Interviewer: The target is Peptidase M15C domain-containing protein from Ligilactobacillus.

Target sequence: MPGEWSRSEGLHRYDFLRCFRLLNSEIGNDHLRYIHVLHVGFDNQVHEGELVVNKDIADDVLEIFKELYESEYQIEKVRLIDEYDADDEASMSDNNSSAFNFRFISHTTKISKHGMGMAVDINTLYNPYVKTVDGELSIEPANAADYVDWSKDFSHKIGHDDLCYKLFTEHGFEWGGDWTHSKDYQHFEK

Starting minibinder: MSMTFEEVKEELIKLIYAKDPTLKSLQKVMNRVFIFIIRTIKTKEEYKEIEDLLEKAIDNFFNQ

Designer: All structures and binding effects here are model predictions, and experiments might show something different.

Interviewer: What does p.Ile38Val do in the binder's second helix?

Designer: Predicted binding is stronger, so the edit enters the parent sequence. Valine keeps isoleucine's contacts with target strand residues Leu32, Arg33 and Tyr34 and adds Val52. The shorter side chain may seat more easily there.

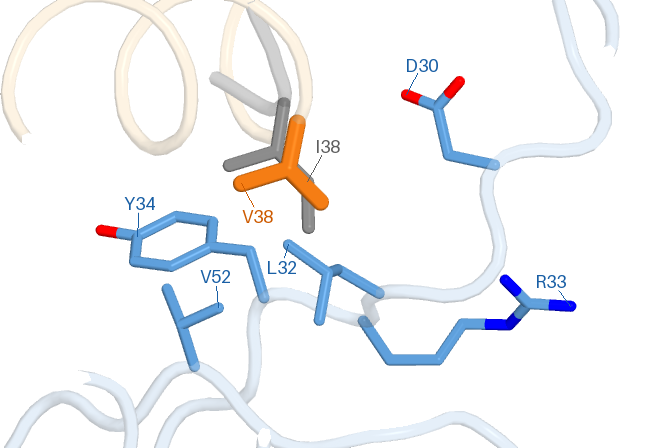
Edit p.Ile38Val beside target Leu32, Arg33, Tyr34 and Val52, with the old side chain gray, the new orange and the target blue. Dashes in these pictures mark polar contacts in a single prediction; the text goes by what most predictions agree on, which may be fewer bonds.

Interviewer: And p.Gln27Glu, p.Arg39Asn and p.Phe62Tyr together?

Designer: Predicted binding is much weaker. In the second helix, Glu27 keeps its contacts, but Asn39 loses arginine's salt bridge to target Glu50 and hydrogen bond to target Tyr34. In the third, Tyr62 adds hydrogen bonds to the backbone of target Leu11 and His12. The lost bridge is a plausible cost, though no edit is isolated.

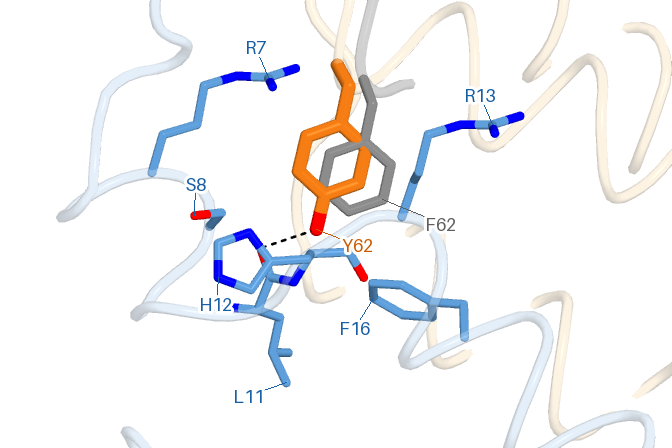
Edit p.Phe62Tyr near target Leu11, His12, Arg13 and Phe16.

Interviewer: What about p.Tyr17Glu, in the first helix?

Designer: The score is about level, and the parent sequence stays. Neither side chain makes lasting contact with the target, which probably explains the tolerance.

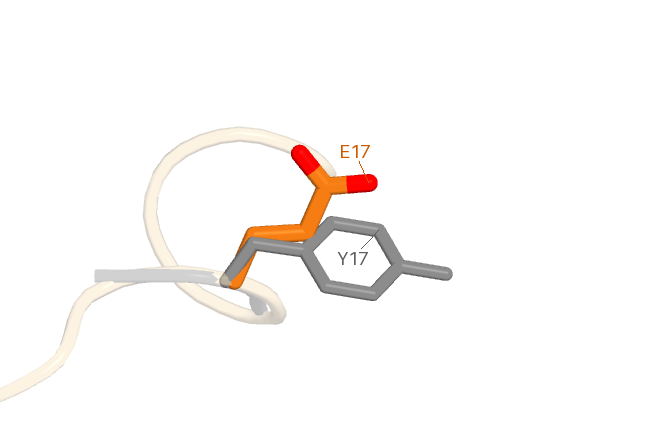
Edit p.Tyr17Glu, with no target residue near enough to draw.

Interviewer: How do p.Lys28His, p.Arg39Leu and p.Phe62Met fare?

Designer: They are far inferior by the score. Binder residue 28 moves from target Asp85 to Ala86, and Leu39 cannot pair with target Glu50. Met62 leaves target Leu11 and Phe16 for Trp5 and Ser6, so lost aromatic packing may contribute too.

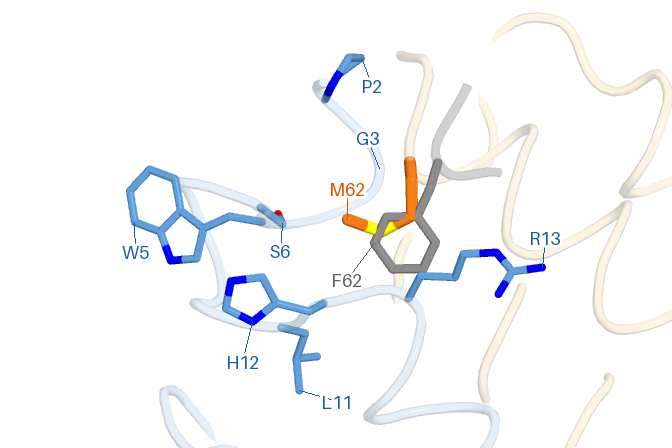
Edit p.Phe62Met near target Trp5, Ser6, His12 and Arg13.

Interviewer: And p.Arg39Asp with p.Glu51Asp and p.Leu54Ile?

Designer: Much weaker binding is predicted. In the third helix, Asp51 and Ile54 both still lie against target Phe20, and Asp51 keeps the bridge to target Arg21. Asp39 only grazes target Tyr34 and puts negative charge where arginine paired with Glu50, making it the likeliest cause.

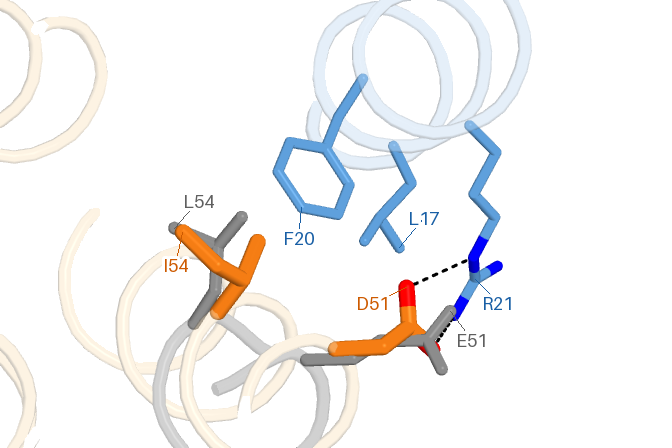
Edits p.Glu51Asp and p.Leu54Ile beside target Leu17, Phe20 and Arg21.

Interviewer: What comes of p.Val38Ala?

Designer: Predicted binding hardly changes, so valine stays. Alanine retains target Leu32 and Val52 while giving up Arg33 and Tyr34, suggesting that this site needs little bulk.

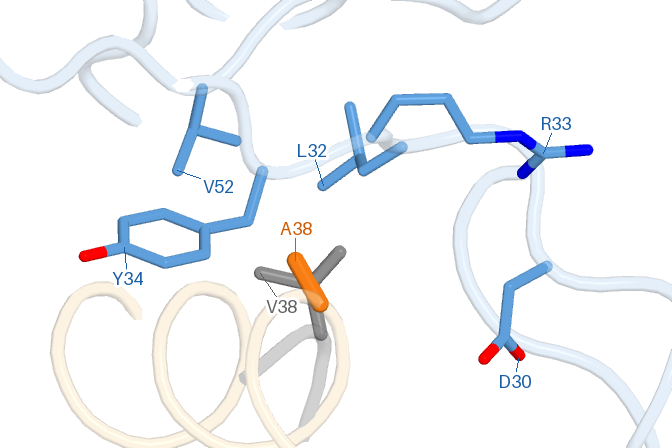
Edit p.Val38Ala facing target Leu32, Arg33, Tyr34 and Val52.

Interviewer: And p.Asn31Thr, in the second helix?

Designer: It is superior by the score and joins the parent sequence. Threonine preserves the hydrogen bonds to target Asn101 and the Phe102 backbone, while its packing moves from Phe102 to Phe100. Offering both a hydroxyl and a methyl may suit this partly polar, partly aromatic loop.

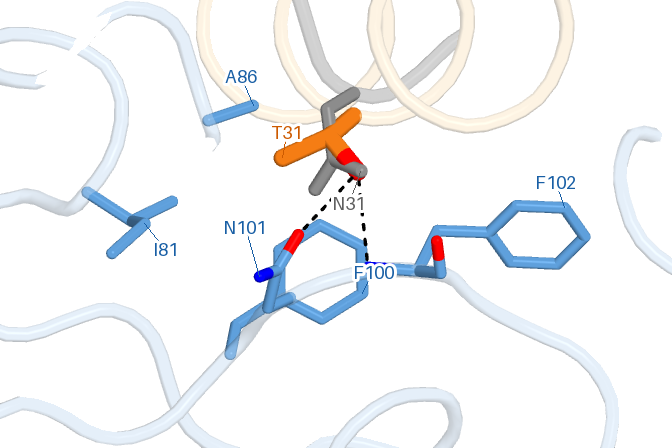
Edit p.Asn31Thr against target Ala86, Phe100, Asn101 and Phe102.

Interviewer: What happens with p.Leu54Glu, p.Phe61Met and p.Phe62Tyr?

Designer: Predicted binding is far weaker. The binder shifts position: residue 54 leaves target Phe20, residue 61 leaves target Arg7 and Ser8, and Tyr62 ends up at target Thr109. The third helix's hydrophobic face may hold the binder in place, but the edits' effects cannot be separated.

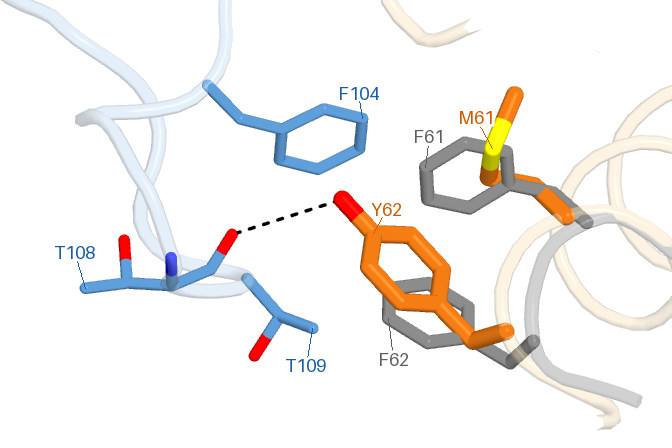
Edits p.Phe62Tyr and p.Phe61Met near target Phe104, Thr108 and Thr109, with the old binder overlaid on the new pose.

Interviewer: And p.Gln27Glu, p.Phe34Glu and p.Arg39Tyr?

Designer: This variant is far inferior by the score. It has no reliable placement, so its contacts cannot be read. Binder Phe34, in the second helix, normally sits among target Phe20, Leu23, Phe100 and Phe102. Burying a charge there would probably be costly, as might losing Arg39's salt bridge.

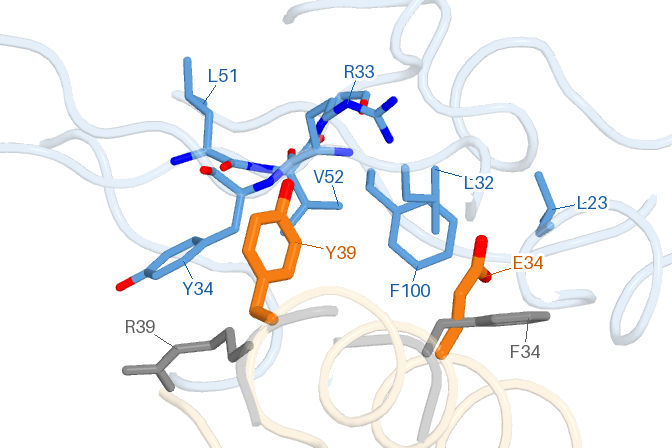
Edits p.Phe34Glu and p.Arg39Tyr overlaid on the parent's pose, near target Leu23, Leu32, Tyr34 and Phe100.

Interviewer: What about p.Ser2Arg, in the N-terminal loop?

Designer: Predicted binding is essentially unchanged, and the edit is not kept. Serine has no stable contact. Arginine hydrogen-bonds to target Tyr34, but binder Arg39 loses its own bond to that residue, so this looks like an even exchange.

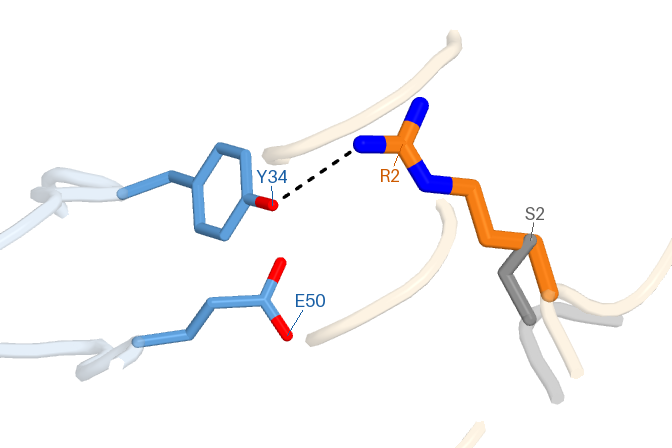
Edit p.Ser2Arg near target Tyr34 and Glu50.

Interviewer: How does p.Gln27Trp do?

Designer: Predicted binding is weaker. Tryptophan adds packing against target Phe16 and Phe104 but loses glutamine's hydrogen bond to the Phe104 backbone. The extra surface apparently does not repay that loss.

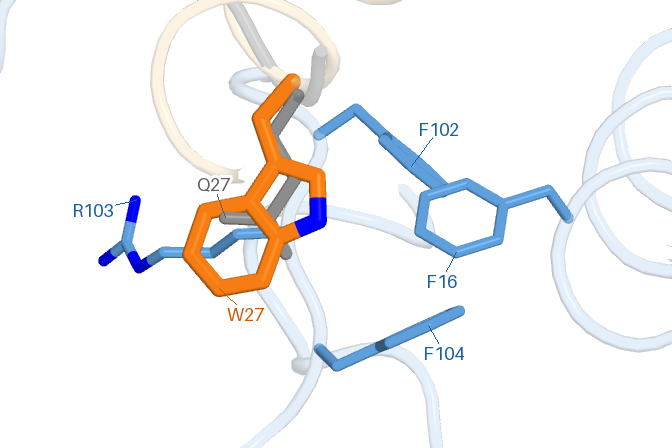
Edit p.Gln27Trp among target Phe16, Phe102, Arg103 and Phe104.

Interviewer: And p.Glu51Gln?

Designer: It scores about the same, so glutamate stays. The salt bridge to target Arg21 goes while contact with Phe20 remains. That bridge seems dispensable, perhaps because binder Glu55 also pairs with Arg21.

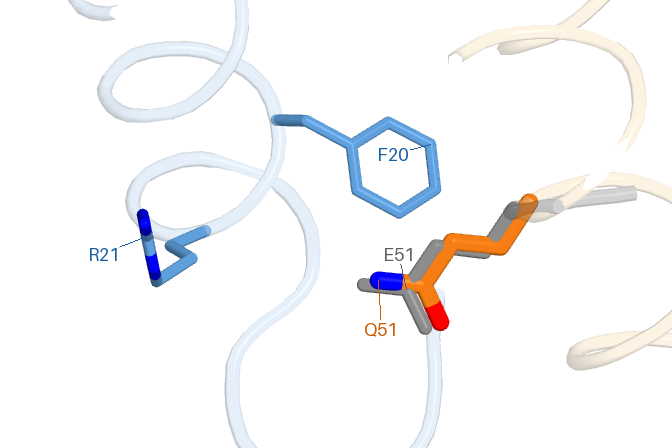
Edit p.Glu51Gln beside target Phe20 and Arg21.

Interviewer: What follows from p.Met3Ile, p.Met30Gln and p.Gln64Tyr?

Designer: The set is inferior by the score. At the binder's ends, residue 3 loses a marginal contact with target Asp82, and residue 64 stays against target Arg7. In the second helix, Gln30 keeps target Phe102 but loses Phe16. A polar amide may suit those rings less than methionine, though that edit is not tested alone.

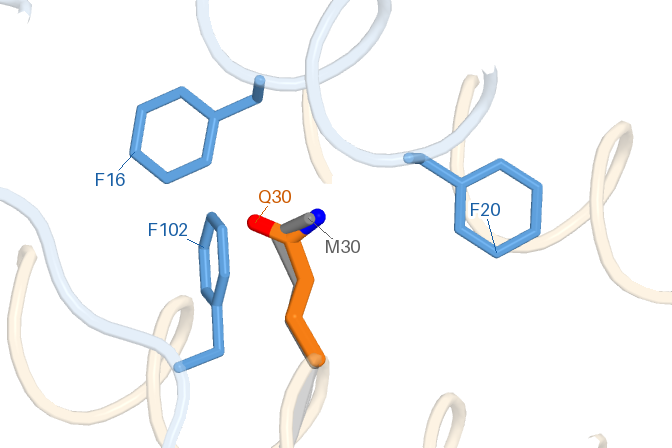
Edit p.Met30Gln near target Phe16, Phe20 and Phe102.

Interviewer: And p.Phe34Val?

Designer: Predicted binding holds steady, and the parent sequence is unchanged. Valine loses target Leu23 and Phe102 but keeps Phe20, Asn24 and Phe100, while binder Met30 now reaches target Phe20. A ring seems unnecessary here.

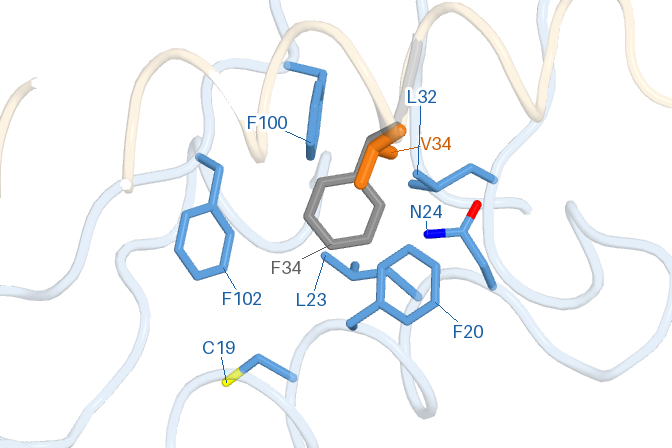
Edit p.Phe34Val among target Phe20, Leu23, Asn24, Phe100 and Phe102.

Interviewer: What about p.Ser2Arg, p.Phe34Ile and p.Arg39Val together?

Designer: Predicted binding is stronger, and all three enter the parent sequence. Ile34 keeps phenylalanine's contacts except target Leu23. Val39 rests on target Tyr34 and gives up the Glu50 salt bridge, which binder Arg2 now supplies. The earlier Arg39 replacements all lacked Arg2, so this handover may be what makes the loss affordable. The gain cannot be assigned to one edit.

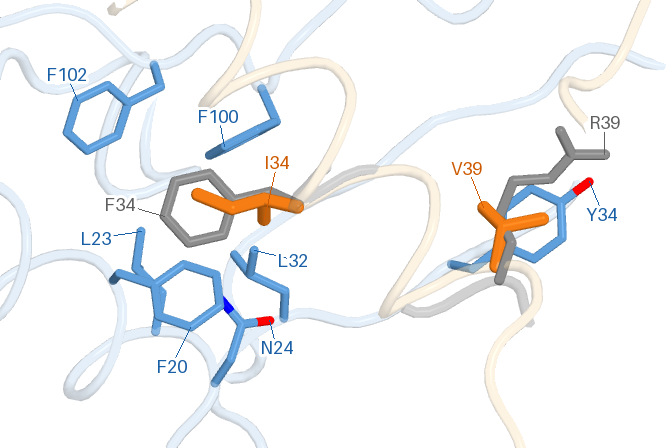
Edits p.Phe34Ile and p.Arg39Val near target Phe20, Tyr34, Phe100 and Phe102.

Interviewer: And p.Ile58Val, in the third helix?

Designer: The score barely moves, so isoleucine stays. Valine no longer reaches target Leu17 but still packs against Arg13 and Phe16, which appears sufficient.

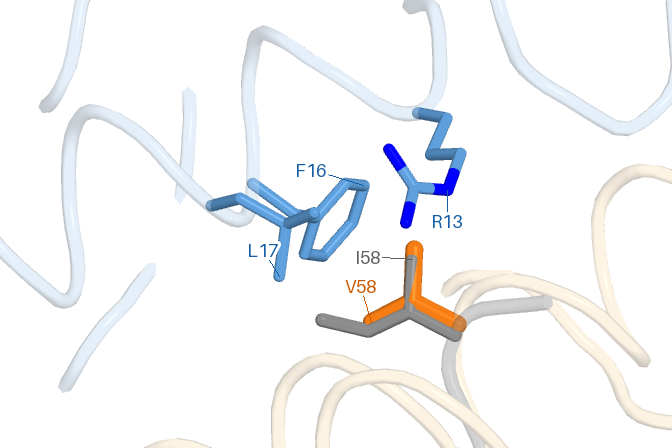
Edit p.Ile58Val beside target Arg13, Phe16 and Leu17.

Interviewer: What does p.Glu55Lys do?

Designer: Predicted binding is about the same, and the edit is left out. Contact with target Leu17 persists, but the salt bridge to Arg21 gives way to two positive charges close together. The contacts do not explain why this costs so little.

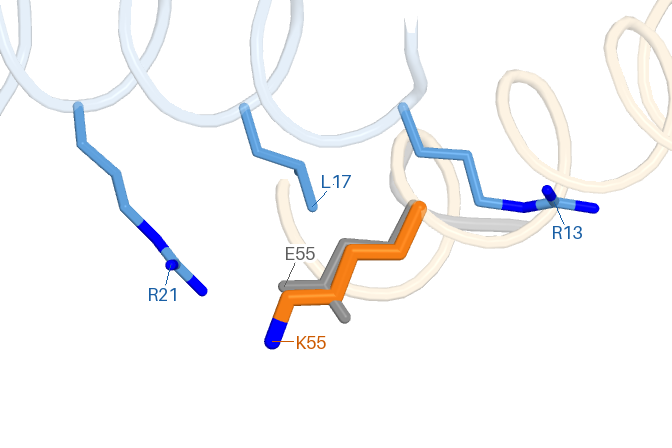
Edit p.Glu55Lys near target Leu17 and Arg21.

Interviewer: Which design is best overall?

Designer: The one carrying p.Ser2Arg, p.Asn31Thr, p.Phe34Ile, p.Ile38Val and p.Arg39Val. Its predicted binding is much stronger than the starting design's, and its interface is modelled with confidence.

Final sequence: MRMTFEEVKEELIKLIYAKDPTLKSLQKVMTRVIIFIVVTIKTKEEYKEIEDLLEKAIDNFFNQ

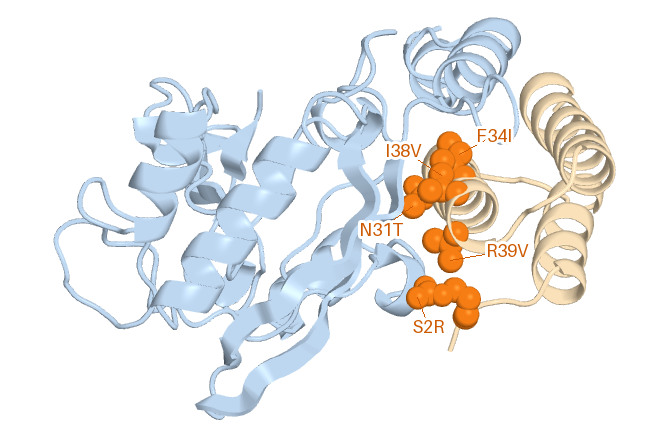
The final complex, with the target pale blue, the binder pale orange and side chains changed from the start as orange spheres.

Interviewer: What does this target want from a binder?

Designer: The predictions favor hydrophobic cover for target Phe16, Phe20, Phe100 and Phe102, supplied here by binder Met30, Ile34, Leu54, Ile58 and Phe62. They favor a small hydrophobic residue at binder position 38, and Thr31 and Gln27 for hydrogen bonds to the target loop from Asn101 to Phe104. Target Glu50 appears to want a positive partner, from binder position 2 or 39, whereas either bridge to target Arg21 can be spared.

The predictions disfavor tryptophan at binder position 27. Less certainly, since these edits come in groups, they argue against polar or charged residues at 30, 34 and 54, replacing Phe61 or Phe62, and removing Arg39 with nothing to take over its salt bridge.